# Minibinder substitutions against a Bacteroidota transcription elongation factor

The binder covers two neighbouring surfaces of a transcription elongation factor from Bacteroidota. One is a helical face where aromatic and methionine side chains lie among charged ones, and the other is a patch of strands and loops. All structures here are computed, and every effect on binding is a model's judgement of the interface rather than a measurement.

Target sequence: MKREEILSRILEEQYKVISNLQNSVNLYKKESDKDEDDTSDPDDYARQTEAKDMQLRFEKMLNKEKADLNFVLGEKDKNYAVAEHGALVETENNYFFLGVALPAFKYNDKDVYCISPEAPIYAKIRGKKQGDSLQMGDRTLEIIGIS

Starting binder, 78 residues: GEKELEKIRQFLKDVGASESQTDEIIELTRMALKFGDLATEEVIVVMVAAILVAYFVVDSIDDQKELESLLKEAVRSQ

A model of the two together, with the target as the first chain:
Amino acid sequence: MKREEILSRILEEQYKVISNLQNSVNLYKKESDKDEDDTSDPDDYARQTEAKDMQLRFEKMLNKEKADLNFVLGEKDKNYAVAEHGALVETENNYFFLGVALPAFKYNDKDVYCISPEAPIYAKIRGKKQGDSLQMGDRTLEIIGIS
Amino acid sequence: GEKELEKIRQFLKDVGASESQTDEIIELTRMALKFGDLATEEVIVVMVAAILVAYFVVDSIDDQKELESLLKEAVRSQ
């Protein structure tokens, strides 16, 4: 089924993002821990402090992505008739998955956009049904399916 | 450099990011570039994902690819 295949692709992309975030956290953690036994040097202290800030920023992103992964895993066996959190919305040229953000990817020559609840367009899609119109930028799209 | 950051700032404004969203993304990019020996494709992918989370007004793969290109240019200019 299209939903199952698209969510599998979403999971693959999520694992790549999580792996990249984990590697970044590890790199900045190592940089923040350099010369831990002597931090009197002002240049070393400043670099360690800035590396720690980067580590913490990536850890926050990593935790969010892990929560998003757990959400998508829980959505695998569901189906929707209304555009709501977890729904897959299809138009002629695109798919929109509601619930998480990812870089767009292609599935069968259609762009798949993953839309987080924080994105402005999310509210415009939520509540819509098959046959409804969706405004995307300056384009109007018809919803041909929800699953 | 600062020239590449200005290009990214203008792109974000052109696609509709708020001033505060733009400032946050530019500061994250500037900090990542300070650690240029650690700036990798992983950092670029994370930055693209974070920008998409912060505001989803990019409605084409071409705009996403342009943002990735601008971020890669900023990393390479270090």

Each trial is compared with the parent sequence, the best design up to that point.

## Q64V

Binder Gln64, in helix 4, rests against target Pro103 and hydrogen-bonds to the backbone of Ala104. Valine is predicted to weaken binding, and the parent stays. The variant cannot be placed reliably, but valine's side chain has no way to form that hydrogen bond, which may account for the loss.

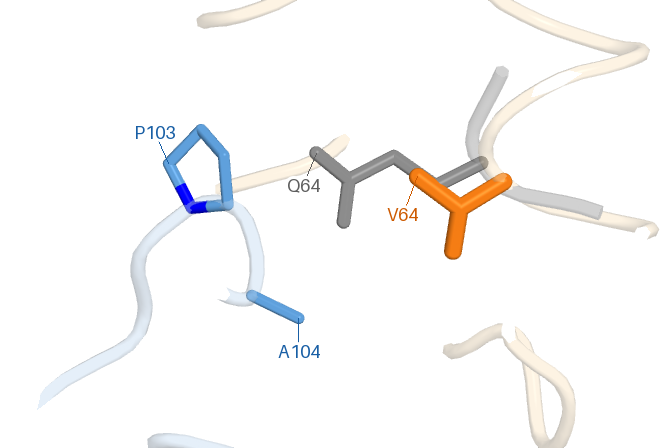
Q64V laid onto the parent's pose, with the old side chain gray, the new one orange, and target Pro103 and Ala104 blue. Throughout, dashed lines are the polar contacts of just the one model drawn; some don't hold up in repeat predictions, and the text doesn't count them.

## K34H, F35K and I61N

In binder helix 2, Lys34 forms a salt bridge with target Glu50, while Phe35 nestles among target Tyr28, Glu31, Arg47, Glu50, Ala51 and Met54. The binder's loop residue Ile61 touches target Lys106 and Asp111. Together the substitutions are predicted to destabilize the complex and are dropped. No trustworthy pose emerges. Lost hydrophobic packing is a plausible cause, though no single change can be blamed.

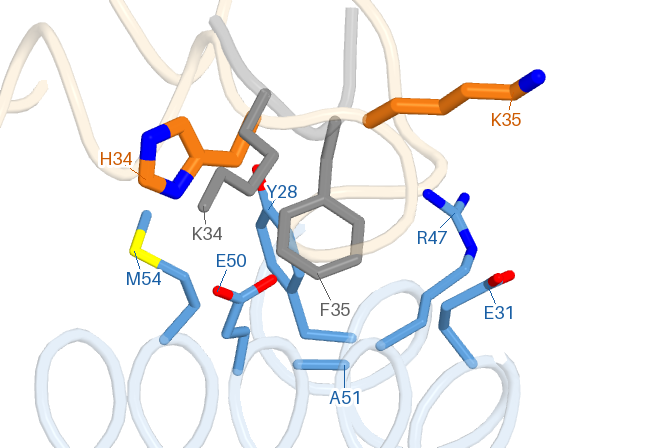
F35K and K34H laid onto the parent's pose, near target Tyr28, Arg47, Glu50 and Met54.

## Q64M

Methionine replaces binder Gln64 beside target Pro103 and Ala104. This variant is expected to be a weaker binder and is set aside. Its placement is uncertain, but methionine offers similar length without the amide, suggesting that reach alone is insufficient.

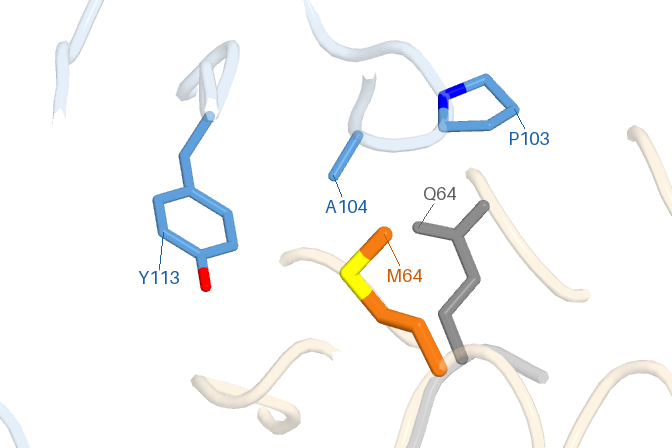
Q64M laid onto the parent's pose, near target Pro103, Ala104 and Tyr113.

## Q64F

An aromatic ring takes the place of binder Gln64, the partner of target Pro103 and Ala104. Binding is predicted to weaken, so glutamine remains. The pose is again unreliable. Valine, methionine and phenylalanine all lack a side-chain hydrogen-bond donor, a likely shared shortcoming.

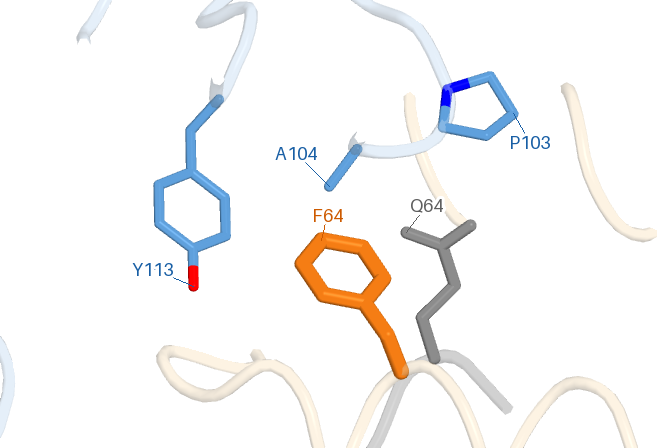
Q64F laid onto the parent's pose, beside target Pro103, Ala104 and Tyr113.

## V45T

Val45, in binder helix 3, only grazes target Asn20. Predicted binding is essentially unchanged, and the parent is retained. Threonine makes no lasting contact, although binder Met31 now meets target Glu50. A similarly shaped residue probably matters little at this margin.

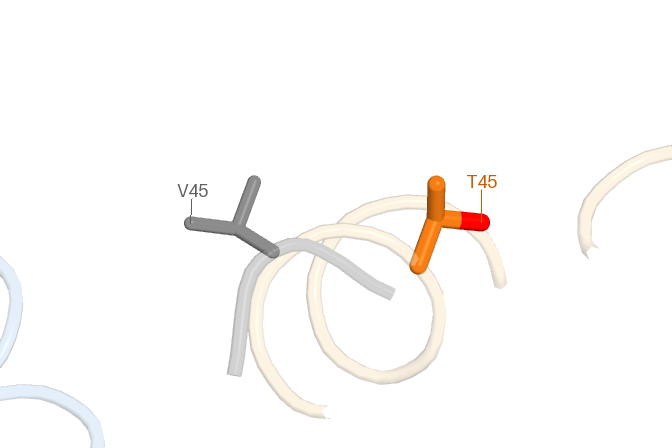
V45T, with the old binder laid onto the new pose and no target residue close enough to draw.

## D59L

Binder Asp59 lies in a loop and hydrogen-bonds through its backbone to target Tyr113. Leucine is predicted to strengthen binding greatly, and this variant becomes the parent sequence.

Leu59 itself merely brushes target Ala104 and Tyr113, but the binder repositions. Its Ala54 reaches target Met61, and its Phe56 reaches target Lys64 and Ser116. Meanwhile, binder Val53 and Ile61 ease away from target Ala101 and Asp111, respectively. The benefit may come from removing a charge and reseating the loop more than from leucine's own packing.

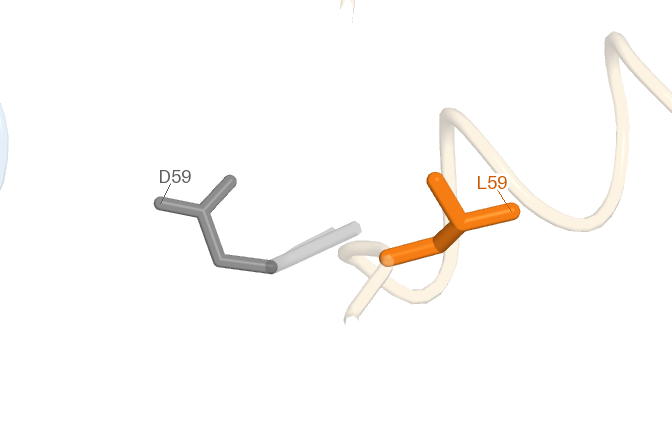
D59L, with the old binder laid onto the new pose and no target residue near enough to show.

## E42L

Glu42, in binder helix 3, makes glancing contact with target Asn23. The substitution is predicted to destabilize the complex and is not kept. Leucine finds no steady partner, and the binder moves, gaining contacts with target Val17, Ser24 and Phe58 but losing others with Asn20, Met61 and Pro103. That trade appears unfavorable.

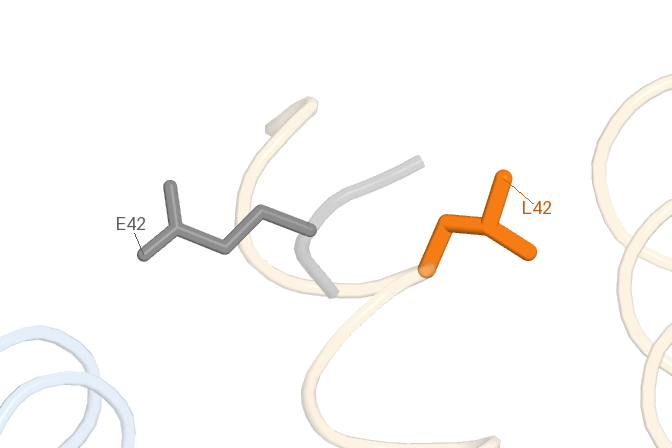
E42L, with the old binder laid onto the new pose and no target residue within drawing range.

## A50K

Binder Ala50, in helix 3, sits against target Met61. With lysine, weaker binding is expected, so alanine stays. Lys50 has no stable contact, and the shifted binder gains packing at target Tyr113 while losing some at Asn20, Met61 and Pro103. A long, charged side chain probably fits this nonpolar spot poorly.

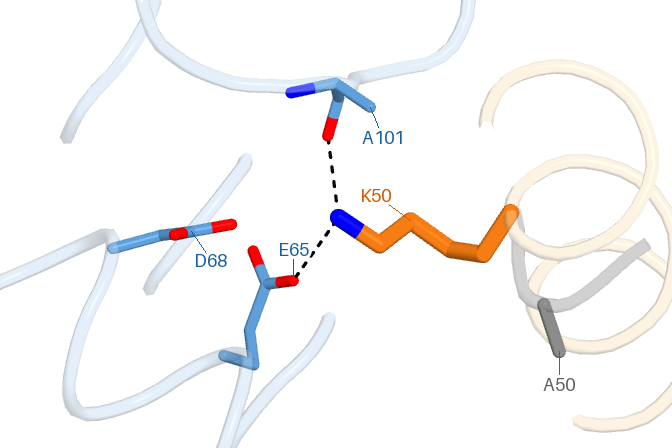
A50K, with the old binder laid onto the new pose, near target Glu65, Asp68 and Ala101.

## F35D

In the current parent, binder Phe35 lies against target Tyr28, Arg47, Glu50 and Ala51. Aspartate is predicted to weaken binding sharply and is discarded. It scarcely reaches Tyr28, the pose changes, and binder Phe56 leaves target Ser116. Losing the ring while placing negative charge near target Glu50 is the likely cost.

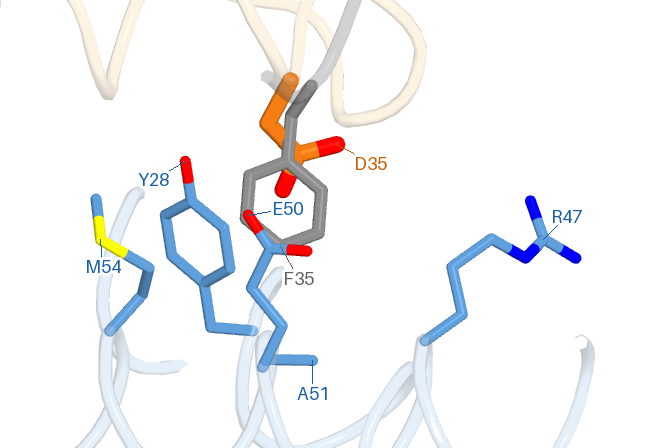
F35D among target Tyr28, Arg47, Glu50, Ala51 and Met54.

## G1S, I8V and V53A

The binder's terminal Gly1 and helix 1 residue Ile8 have no steady target contact, while Val53 in helix 3 lightly touches target Val17, Glu65, Ala101 and Pro103. The combination is expected to give a weaker binder, and the parent stands. Ser1 and Val8 remain unengaged, and Ala53 skims only target Ala101. Binder Val58 gains target Tyr113, and binder Ala54 loses target Met61. Reduced packing at the interface or within the binder could be responsible, but the effects cannot be separated.

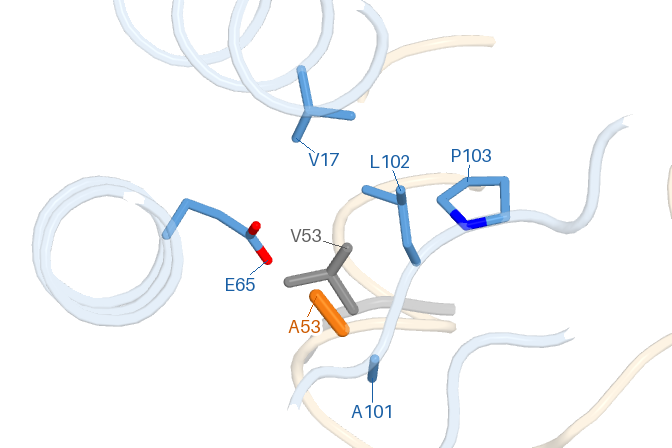
V53A with target Val17, Glu65, Ala101, Leu102 and Pro103.

## F35I

Isoleucine replaces binder Phe35 amid target Tyr28, Arg47, Glu50 and Ala51. A large destabilization of the complex is predicted, and phenylalanine is retained. Ile35 contacts target Tyr28, Glu50, Ala51 and Met54, yet the binder shifts and gives up contacts at target Met61, Lys64 and Ser116. Hydrophobicity alone seems inadequate, and the site probably favors a broad, flat ring.

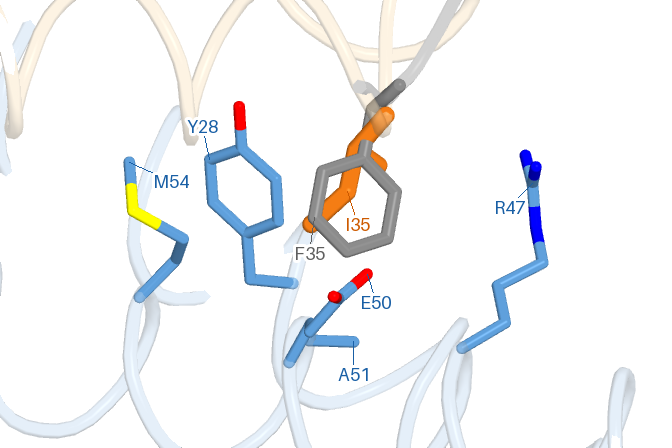
F35I among target Tyr28, Arg47, Glu50, Ala51 and Met54.

## V46N

Val46, in binder helix 3, touches target Asn20, Ser24 and Phe58. Asparagine is predicted to stabilize the complex and enters the parent sequence. It keeps only the Asn20 contact, while binder Val53 settles against target Ala101. An amide may suit the polar edge of this helical face better than valine does.

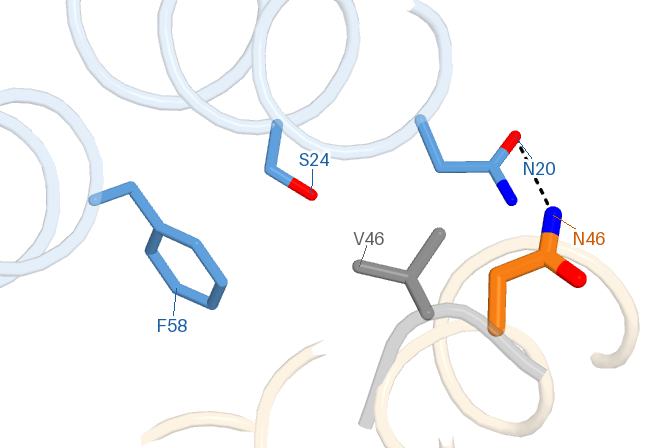
V46N beside target Asn20, Ser24 and Phe58.

## L52V

Binder Leu52, also in helix 3, leans on target Pro103. The valine variant is expected to be a stronger binder and is carried forward. Val52 has no persistent target contact, but binder Met47 gains target Ser24 and Tyr28, and binder Ile51 gains target Phe58. The shorter side chain may let helix 3 seat more closely.

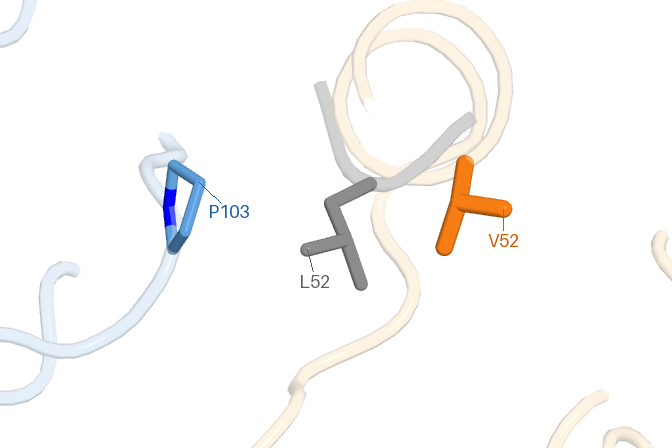
L52V next to target Pro103.

## V43Q, M47Q and F56D

In binder helix 3, Val43 has no regular target partner, and Met47 lies against target Ser24, Tyr28 and Phe58. The binder's loop residue Phe56 touches target Glu118. The set is predicted to strengthen binding, and all three join the parent sequence.

Gln43 remains unengaged, while Gln47 preserves methionine's contacts and adds a hydrogen bond to target Tyr28. Asp56 hydrogen-bonds to target Ser116, though it sits against the like-charged Glu118. Contacts with target Leu21 and Met54 are lost elsewhere, as is a backbone hydrogen bond to Ala104. The new hydrogen bonds may outweigh these costs, but no substitution is tested alone.

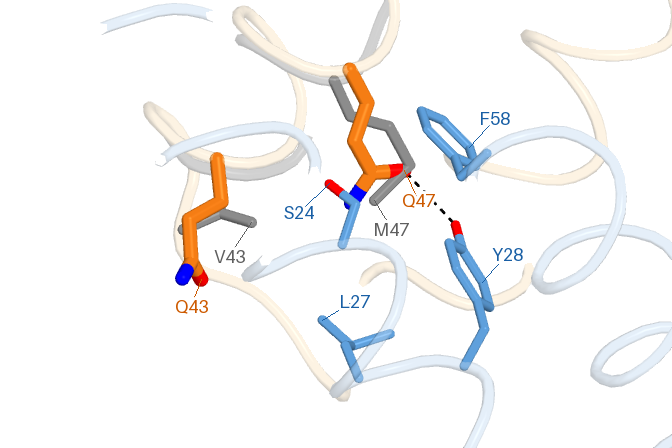
M47Q and V43Q with target Ser24, Leu27, Tyr28 and Phe58.

## I61Y

From its loop, binder Ile61 contacts target Ala104, Phe105, Lys106 and Asp111. Tyrosine leaves predicted binding about the same and is not adopted. It touches Lys106 and makes a backbone hydrogen bond to Asp111, while binder Gln64 adds packing against target Ala104. These gains may simply offset the lost packing.

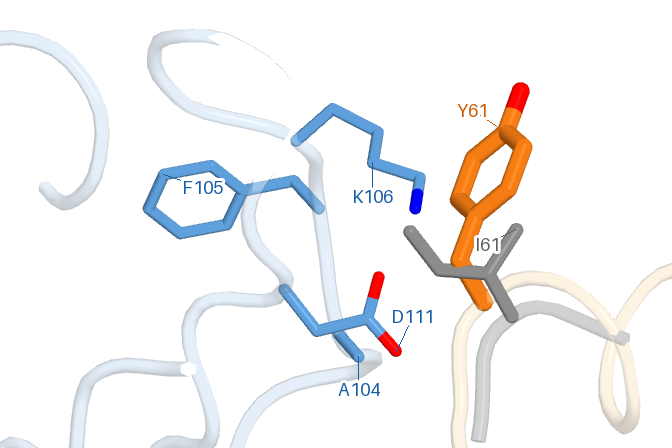
I61Y beside target Ala104, Phe105, Lys106 and Asp111.

## L28E

Leu28, in binder helix 2, rests on target Arg57. The complex is predicted to be about equally stable with glutamate, so leucine stays. Glu28 keeps the contact and adds a salt bridge, whose benefit may be cancelled by the cost of stripping water from the charges.

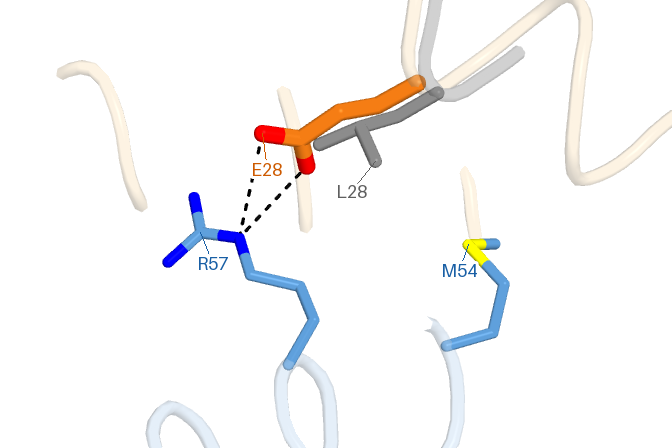
L28E near target Met54 and Arg57.

## The resulting design

The best design carries V43Q, V46N, M47Q, L52V, F56D and D59L. It is expected to be a far stronger binder than the start, and its interface is modelled with confidence.

Final sequence: GEKELEKIRQFLKDVGASESQTDEIIELTRMALKFGDLATEEQIVNQVAAIVVAYDVVLSIDDQKELESLLKEAVRSQ

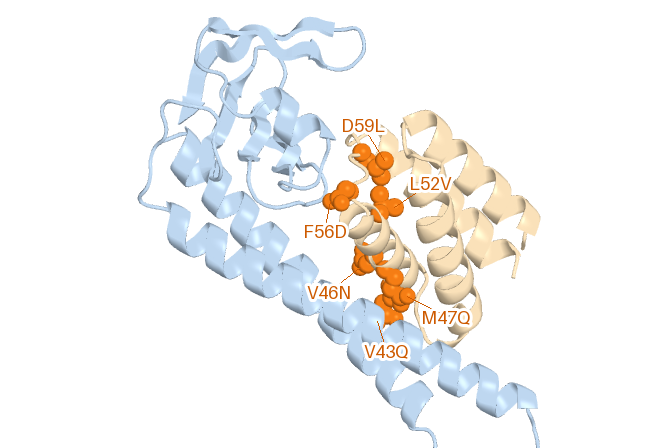
The whole final complex, with the target pale blue, the binder pale orange and side chains that differ from the start as orange spheres.

## What this target wants

On the helical face, the predictions favor phenylalanine at binder position 35, against target Tyr28 and Ala51. Binder Lys34 and Asp37 flank it with salt bridges to target Glu50 and Arg47, though neither is tested alone. Along helix 3, they favor small Ala50, polar Asn46 and valine over leucine at 52, with binder Ile51 and Ala54 covering target Met61.

Toward the strands and loops, the predictions favor leucine over aspartate at binder position 59, and a donor such as glutamine at 64 for the backbone of target Ala104. Binder position 61 accepts isoleucine or tyrosine. The hydrogen-bonding Gln47 and Asp56 are supported only as a set with Gln43.

The changes to avoid in the binder, by these predictions, are removing the ring at 35, placing hydrophobic residues at 64, and introducing lysine at 50 or leucine at 42.